# Fitting a minibinder to nucleoside 2-deoxyribosyltransferase

The starting design was a 90-residue minibinder whose three helices lay against the C-terminal region of a nucleoside 2-deoxyribosyltransferase from Bacillales. Nothing was measured in a lab: every structure and every effect came from computational prediction.

Target sequence: MREENNMRIFLAYPFTKLLDADGNFHESAKHFITNAVKRLEERGHSVFSAQVREVFGEELMEPDLATRLDYQEMGNADLVVAFPGWAPISGGVHVELGWASAKGKPILLFLHEDESYTPMVTGLGMVTQVKPILFGDADMDRLVDQILEEVDQYTLHYT

Starting binder: GLFEANEAYHKLMQKLIDMAVEKGNKEAFMEARDIKQAQIAEQDAAWNKAKAEAGGVEGIDKDKVKKAKIKIYKKQMKKARKVIKKLEAQ

Backbone model:
Amino acid sequence: MREENNMRIFLAYPFTKLLDADGNFHESAKHFITNAVKRLEERGHSVFSAQVREVFGEELMEPDLATRLDYQEMGNADLVVAFPGWAPISGGVHVELGWASAKGKPILLFLHEDESYTPMVTGLGMVTQVKPILFGDADMDRLVDQILEEVDQYTLHYT
Amino acid sequence: GLFEANEAYHKLMQKLIDMAVEKGNKEAFMEARDIKQAQIAEQDAAWNKAKAEAGGVEGIDKDKVKKAKIKIYKKQMKKARKVIKKLEAQ
């Protein structure tokens, strides 16, 4: 279908639980998301991140509109890169995993080795195309490298 | 190529899983799970082997990895067809 190696990537990552009482987004997570999006875009991919769209909480959208647009972005995605979360778990990402699996989207599923996930996450590979990727105490820059490597491997489908 | 092999594989696996569930055949369902787990592990191993031979991600022989991934899909599809044949005989 596509003549170029560009994918539309849905980056599903915790959002609301990473906002503090003053509306400031967790700084290390902000750096991580920004770096991941930048590095993926440098490879020619387009990346949807609700955090980038809403400026990490500085320009929050009305929830009903945000939800409708997230759903539309999921429909357009070629690949989902998902973090259901670790201390804390993200309910929003779980909903997005439900959308992705129902639509038959391929998922790179990043699970922290020290976190316990619901069977509906760990069993998701019997519903749709899922590659589970375990990650541990590596710093956030190392995690970005893992994302890029997994995406590069998946990109072989289009070359 | 690899894109088509991936599509054919996942379509076949969905068929196998659907049949196993419809017939209540737990053994066939677990065989499908094992096939999918093996497909992932073997393709990841092929990537990691190519990475090691190249001394890093940037030097990976992409054509070699694509051929290995296609071969793995075909191997696992052969296993899946055998399980489907058993289910059809029930």
């Amino acid at each position: 279908m596509r003549e170029e190696n560009n994918m539309r990537i849905f980056l599903a990552y915790p959002f609301t639980k990473l906002l503090d009482a003053d509306g400031n987004f967790h700084e290390s997570a902000k750096h991580f998301i920004t770096n991941a999006v930048k590095r993926l875009e440098e490879r020619g991919h387009s990346v949807f991140s609700a955090q980038v769209r809403e400026v990490f909480g500085e320009e929050l959208m009305e929830p009903d509109l945000a939800t409708r647009l997230d759903y539309q972005e999921m429909g357009n995605a070629d690949l989902v890169v998902a973090f259901p979360g670790w201390a804390p778990i993200s309910g929003g990402v779980h909903v997005e995993l439900g959308w992705a699996s129902a639509k038959g989207k391929p998922i790179l599923l990043f699970l922290h080795e020290d976190e316990s996930y619901t069977p509906m996450v760990t069993g998701l590979g019997m519903v749709t195309q899922v590659k589970p990727i375990l990650f541990g105490d590596a710093d956030m820059d190392r995690l970005v490298d893992q994302i890029l490597e997994e995406v590069d491997q998946y990109t072989l489908h289009y070359t | 190529g690899l894109f088509e092999a991936n599509e054919a594989y996942h379509k076949l696996m969905q068929k196998l899983i659907d049949m196993a569930v419809e017939k209540g055949n737990k053994e066939a369902f677990m065989e499908a799970r094992d096939i999918k787990q093996a497909q992932i592990a073997e393709q990841d191993a092929a990537w990691n082997k190519a990475k090691a031979e190249a001394g890093g991600v940037e030097g990976i022989d992409k054509d070699k990895v694509k051929k290995a991934k296609i071969k793995i899909y075909k191997k696992q599809m052969k296993k899946a067809r055998k399980v489907i044949k058993k289910l059809e005989a029930q």

The binder's first helix met the end of the target's last helix, Leu156 to Tyr158, through Leu2, Phe3 and Asn6, while its His10 hydrogen-bonded to the target's Gln129. Binder residues Ile17, Phe29 and Arg33 gathered around the target's Met126. Further along the second helix, Asp44 and Lys51 formed salt bridges with the target's Lys131 and Glu149, and Trp47 lay along the target's last helix. From the third helix, Lys62, Val65 and Lys66 rested on the target's Leu156.

Each variant was made from, and compared with, the best design so far, called the incumbent.

## 1. K36F, I40V, V57A, K62P

With K36F, I40V, V57A and K62P, computed binding went down sharply. Phe36 touched the target's Gly125 but could not donate the lysine's hydrogen bond to its backbone, and Val40 shifted from the target's Lys131 to Pro132. Ala57 and Pro62 largely withdrew from the target's Glu149 and Leu156, and binder His10 lost its hydrogen bond. Proline may also have disturbed the third helix.

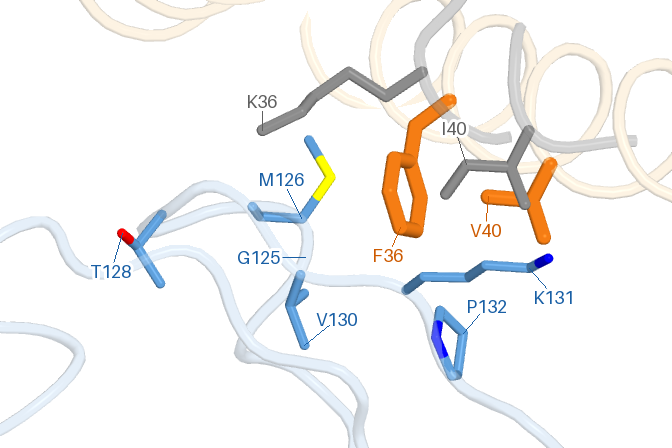
K36F and I40V near the target's Gly125, Lys131 and Pro132, with old side chains gray, new ones orange and target residues blue. The close-ups each come from a single predicted structure, whose polar contacts are dashed; only those that persist from model to model count as bonds in the text.

## 2. L2K, F3L, I17H, K66P

The edits L2K, F3L, I17H and K66P brought a large predicted loss. No reliable pose emerged, so the new contacts were unknown. Leu2 and Ile17 had offered nonpolar surfaces to the target's Leu156 and Met126, which polar replacements would probably suit less well, and Pro66 put a helix breaker into the interface.

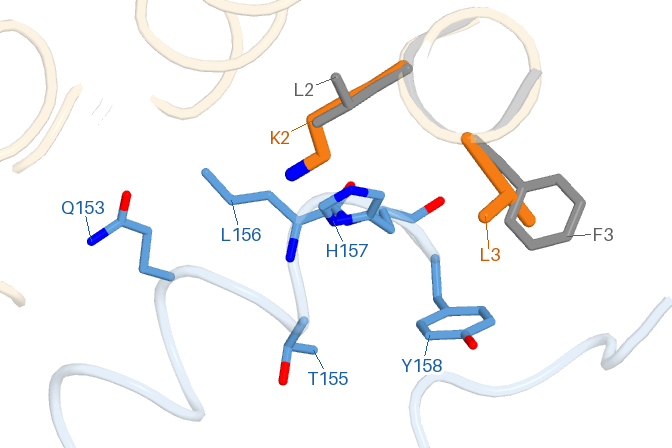
L2K and F3L, laid onto the earlier design's pose, near the target's Leu156, His157 and Tyr158.

## 3. F3Y, F29I

After F3Y and F29I, predicted binding was essentially unchanged. Tyr3 kept an aromatic ring against the target's Tyr158, while the smaller Ile29 only grazed the target's Met126. That contact apparently had some slack, perhaps because other binder residues also covered the methionine.

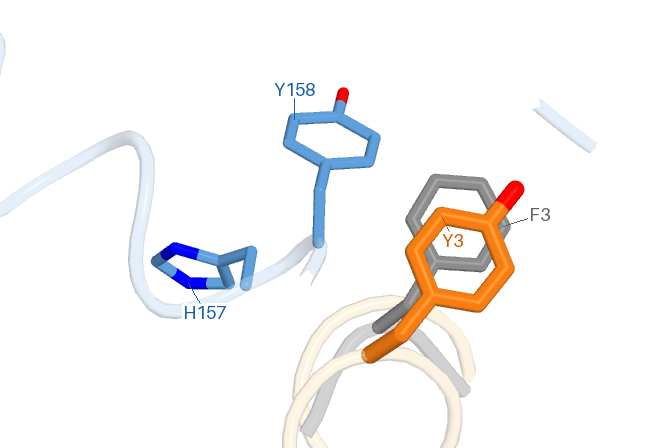
F3Y beside the target's His157 and Tyr158.

## 4. Q14G, A32V, K62R, K66D

Together, Q14G, A32V, K62R and K66D were predicted to destabilize the complex. There were new contacts: Val32 reached the target's Met126, and Asp66 formed a salt bridge with the target's Arg2. But Arg62, despite new hydrogen bonds, brought its positive charge near that same arginine, and positions 62 and 66 both left the target's Leu156. Uncovering the leucine may have outweighed the gains, as may placing a flexible glycine in the first helix.

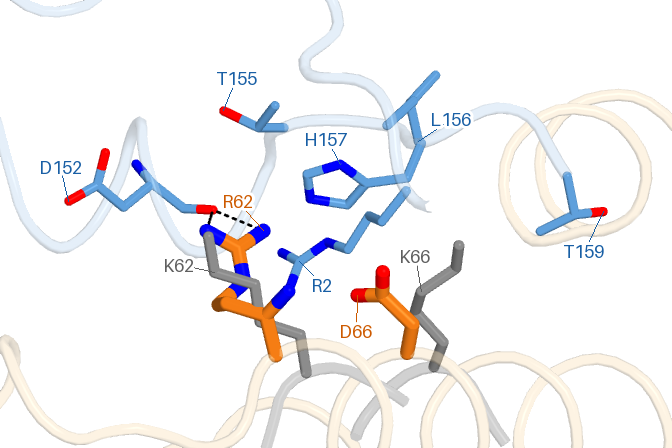
K62R and K66D near the target's Arg2, Asp152, Leu156 and His157.

## 5. H10G, K62D

For H10G with K62D, predicted binding was greatly reduced, and no convincing pose was found. Glycine had no side chain to replace the histidine's hydrogen bond to the target's Gln129. Aspartate lacked the long carbon chain that lysine had laid on the target's Leu156. Either could have mattered.

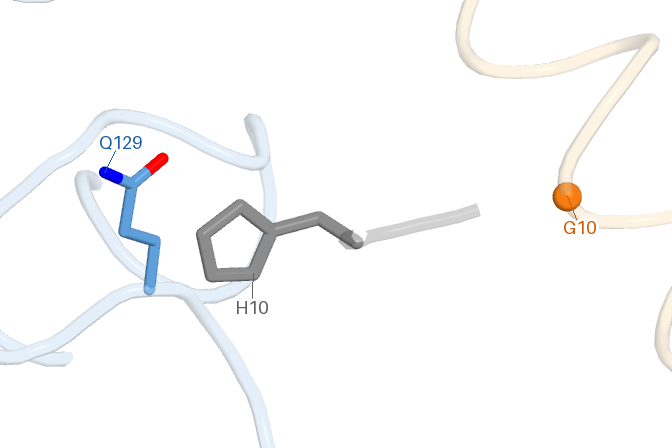
H10G, laid onto the earlier design's pose, beside the target's Gln129.

## 6. R33L, V65A

Pairing R33L with V65A gave a predicted loss. Leu33 still sat against the target's Met126, but Ala65 scarcely reached the target's Leu156, and binder Trp47 lost contact with the target's Asp152. Although binder Lys69 moved onto the leucine, thinner packing at position 65 was a plausible cause.

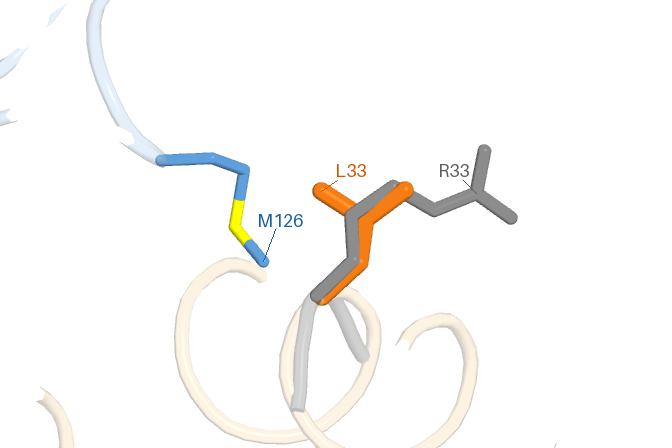
R33L beside the target's Met126.

## 7. N6A, I40L

N6A and I40L left computed binding about level. Leu40 took over the isoleucine's contact with the target's Lys131, and binder Lys69 settled on the target's Leu156. Ala6 gave up the hydrogen bond to the target's His157, suggesting that this bond had contributed little.

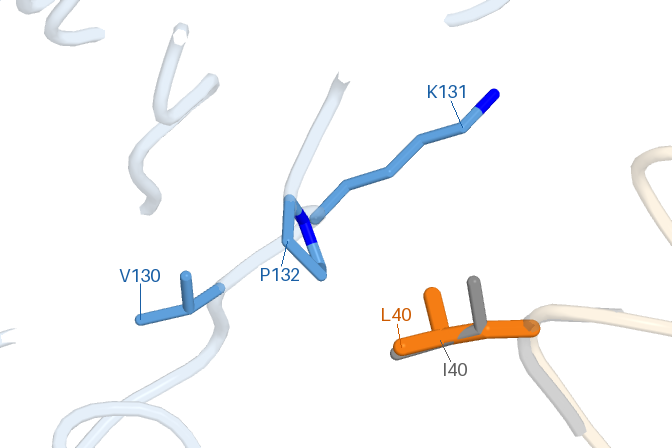
I40L near the target's Val130, Lys131 and Pro132.

## 8. F3I, N6S, K36T, V57M

The set F3I, N6S, K36T and V57M made no clear difference to predicted binding. Ile3 moved from the target's Tyr158 to His157, and the longer Met57 spanned the target's Glu149 and Asp152. Hydrogen bonds from binder positions 6, 10 and 36 all disappeared. Either they were modest contributors or the new packing, including binder Lys69 on the target's Leu156, compensated.

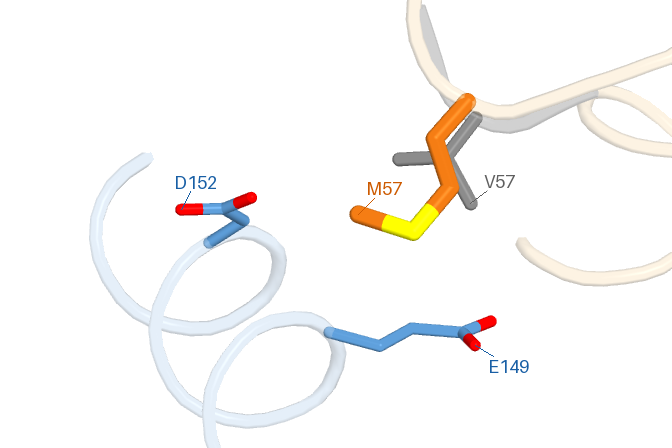
V57M beside the target's Glu149 and Asp152.

## 9. F3K, I40M, D44E, K69R

Computed binding went down with F3K, I40M, D44E and K69R. Glu44 kept the salt bridge to the target's Lys131, though it remained near the negative Glu150, and both Glu44 and Arg69 hydrogen-bonded to the target's Gln153. Lys3 put a charge against the target's His157 and Tyr158, and Met40 moved to the target's Pro132. The contacts did not readily explain the loss.

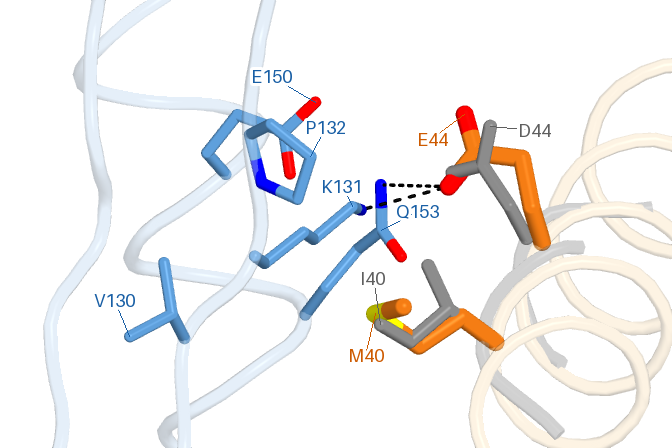
D44E and I40M near the target's Lys131, Pro132, Glu150 and Gln153.

## 10. K66S, K69L

Introducing K66S and K69L reduced predicted binding. The short Ser66 lost the hydrogen bond to the backbone of the target's Thr159 and most of its contact with Leu156, while Leu69 found no lasting partner. Binder Gln43 picked up the target's Gln153, but that apparently did not make up for the third helix's shorter reach.

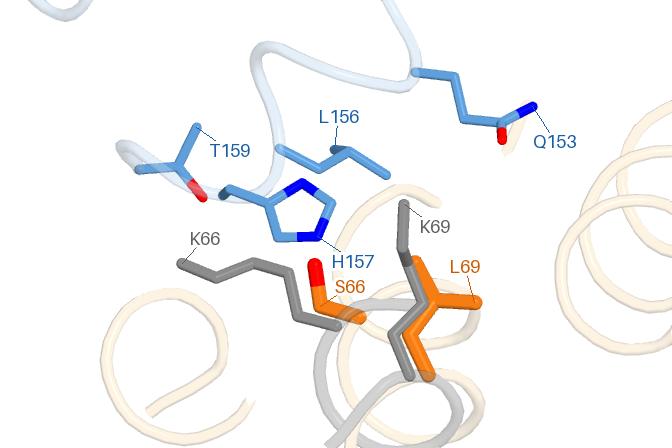
K66S and K69L near the target's Gln153, Leu156, His157 and Thr159.

## 11. L2Q, K36R, V57I, K62S

A steep predicted loss followed L2Q, K36R, V57I and K62S. The pose was too uncertain to read. Leu2 and Lys62 had both covered the target's Leu156, so a polar glutamine and a short serine may have left it exposed, though the other edits could not be excluded.

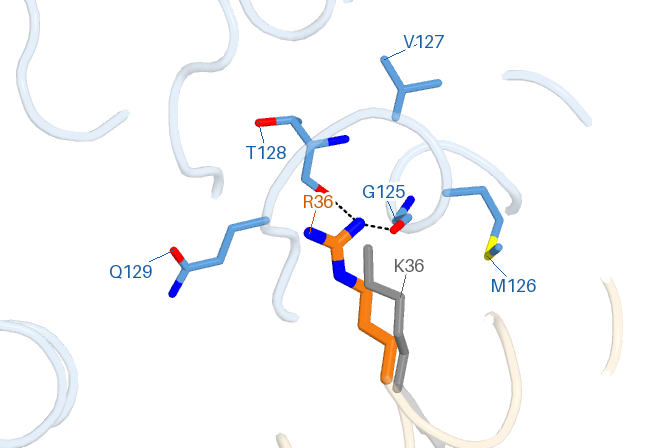
K36R near the target's Gly125, Met126 and Gln129.

## 12. H10N, K69F

With H10N and K69F, computed binding went up. Lys69 had only brushed the target, whereas Phe69 lay against its Gln153 and Leu156. Asn10 preserved the hydrogen bond to the target's Gln129, and binder Asn6 switched its own bond from His157 to that glutamine. A broad ring plausibly covered this patch better than the lysine, arginine or leucine tried earlier, although the two edits were not separated. This variant became the incumbent.

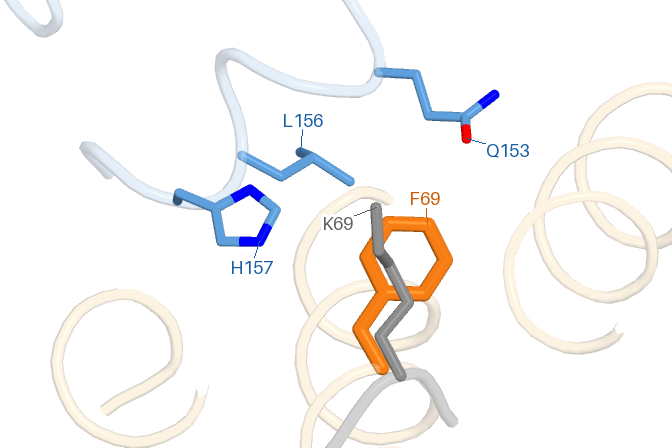
K69F beside the target's Gln153, Leu156 and His157.

## 13. N6F, D44V

Adding N6F and D44V left predicted binding much the same. Phe6 nestled among the target's Tyr154, His157 and Tyr158, and binder Phe69 and Tyr73 also closed on His157. Meanwhile, Val44 gave up the salt bridge to the target's Lys131 and a hydrogen bond to Gln153, and Phe69 slipped off that glutamine. Better aromatic packing may have been offset by these losses.

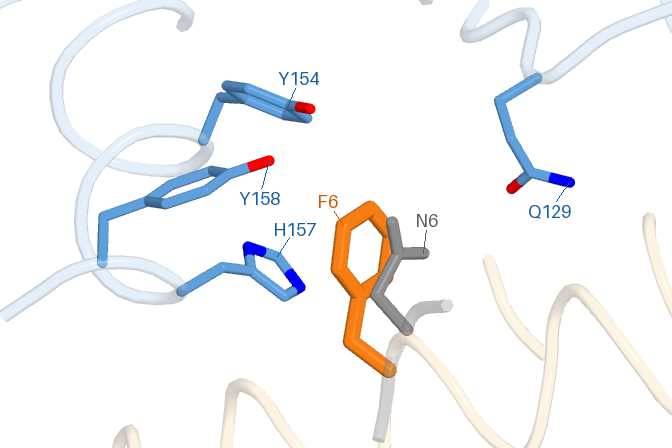
N6F near the target's Gln129, Tyr154, His157 and Tyr158.

## 14. N6F, N25D, Q43N, A50G

The combination N6F, N25D, Q43N and A50G was predicted to stabilize the complex. Phe6 again met the target's Tyr154, His157 and Tyr158, with binder Phe69 and Tyr73 joining it around the histidine, but this time binder Asp44 was retained. Asp25 and Gly50 made no persistent target contact, and Asn43 only a faint one. The aromatic cluster was therefore the likeliest explanation, though not an isolated one. All four edits passed into the new incumbent.

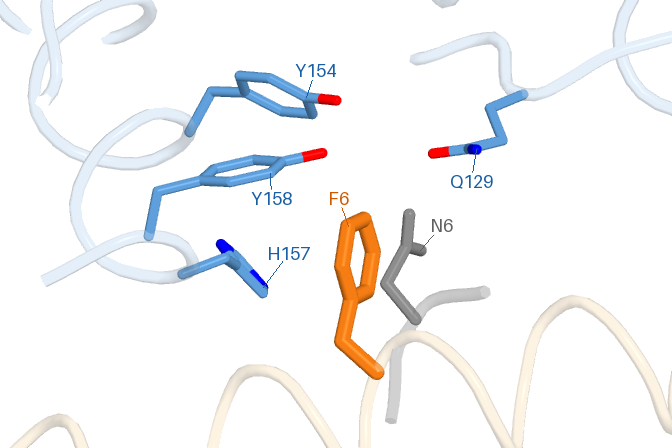
N6F among the target's Tyr154, His157 and Tyr158, with Gln129 also drawn.

## 15. F6Y, R33K

Computed binding held steady under F6Y and R33K. Tyr6 kept a ring against the target's Tyr154 and His157, adding a hydrogen bond to the former while losing contact with Tyr158. Lys33 rested on the target's Met126 as arginine had. Both edits conserved most of the original chemistry.

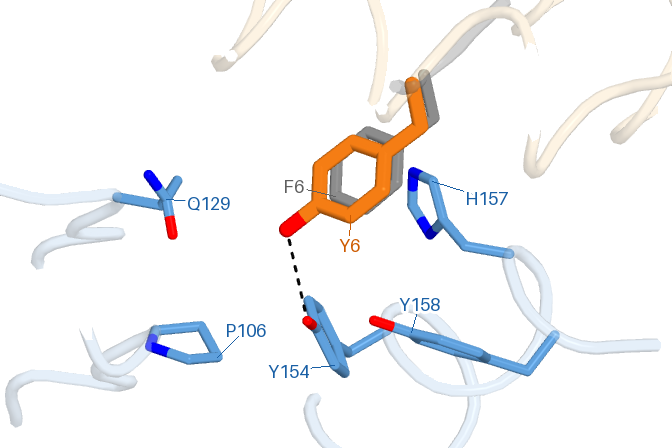
F6Y near the target's Tyr154, His157 and Tyr158.

## 16. F3E, N10E, K36W, F69Y

F3E, N10E, K36W and F69Y were predicted to destabilize the complex severely. With no dependable pose, the cause stayed open. Two negative charges replaced neutral residues that had faced the target's Tyr158 and Gln129, and a bulky tryptophan replaced the slender lysine at the backbone of the target's Gly125. Whether Tyr69 alone would have been tolerated was unknown.

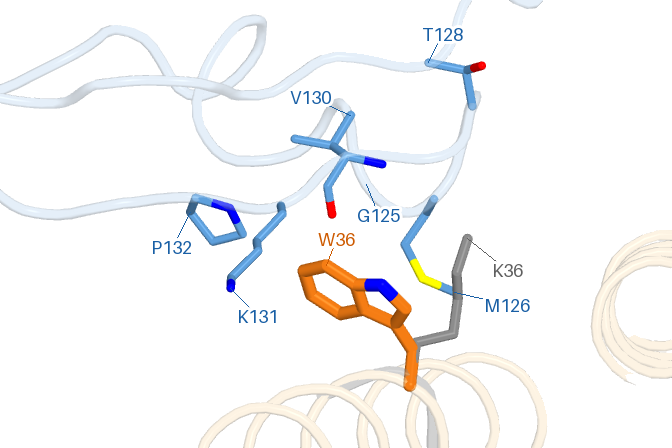
K36W, laid onto the earlier design's pose, near the target's Gly125, Met126 and Lys131.

## 17. R33L, D44W, K51L, K62W

Under R33L, D44W, K51L and K62W, computed binding fell a long way. Again no trustworthy pose was obtained. The edits removed the binder's charged partners for the target's Lys131 and Glu149 and put a large ring where lysine had met Leu156. Lost charge pairing and crowding were both plausible causes.

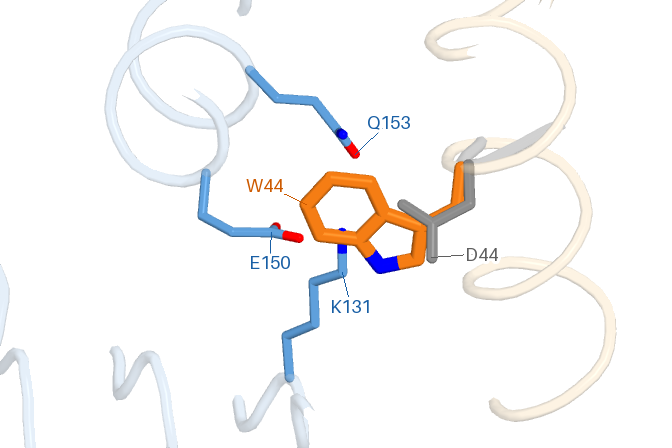
D44W, laid onto the earlier design's pose, near the target's Lys131, Glu150 and Gln153.

## 18. F6E, N43Q, D44N, G50A

The edits F6E, N43Q, D44N and G50A produced a large predicted loss. Glu6 hydrogen-bonded to the target's Gln129 and His157 but left both target tyrosines, and binder Phe69 and Tyr73 came away from the histidine. Asn44 reduced the salt bridge with the target's Lys131 to a hydrogen bond. Since Gln43 and Ala50 merely restored starting residues, the dismantled aromatic cluster and lost charge pair were the likelier causes.

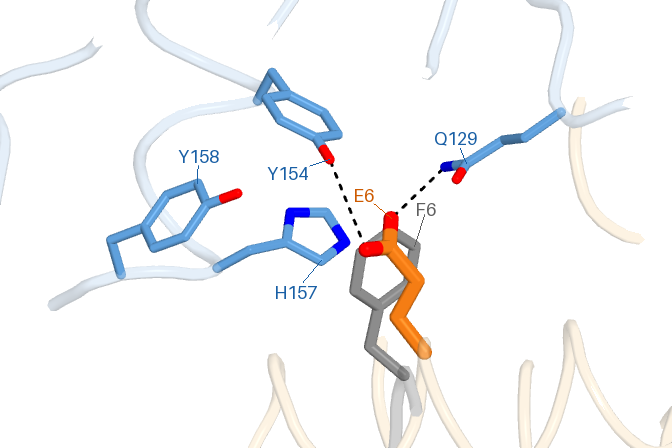
F6E near the target's Gln129, Tyr154, His157 and Tyr158.

## What this target wants from a binder

The best design was variant 14, carrying N6F, H10N, N25D, Q43N, A50G and K69F. Its predicted binding was far better than that of the start, and its interface was modelled with confidence.

Final binder: GLFEAFEAYNKLMQKLIDMAVEKGDKEAFMEARDIKQAQIAENDAAWNKGKAEAGGVEGIDKDKVKKAFIKIYKKQMKKARKVIKKLEAQ

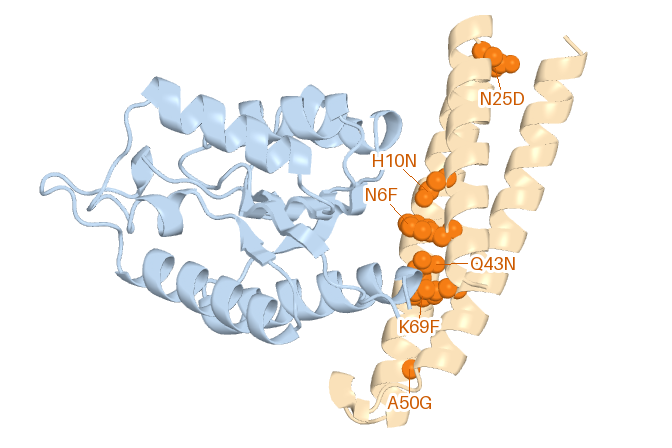
The whole final complex, with the target pale blue, the binder pale orange and side chains that differ from the start as orange spheres.

Above all, the predictions favored close packing around the end of the target's last helix. That meant phenylalanine or tyrosine at binder position 6, phenylalanine at 69 and the existing Tyr73, together surrounding the target's His157. They also favored keeping the target's Leu156 covered by binder Leu2, Lys62, Val65 and Lys66. Every variant that changed one of those four lost predicted binding, though always alongside other edits.

Around that core, the favored design paired binder Asp44 with the target's Lys131 and binder Lys51 with its Glu149. It kept Trp47, which was never varied, along the target's helix, a neutral polar residue at position 10 facing the target's Gln129, and Ile17, Phe29 and a long basic residue at 33 around the target's Met126. There was some latitude, with tyrosine or isoleucine tolerated at binder position 3, isoleucine at 29, leucine at 40 and methionine at 57.

The predictions disfavored variants with proline or glycine at contacting helix positions, a charge at position 3 or 6, a bulky ring at 36, or shorter side chains over the target's Leu156. Extra hydrogen bonds alone did not reliably bring a predicted gain, while both improved designs set a new aromatic ring against the target and kept the salt bridges intact.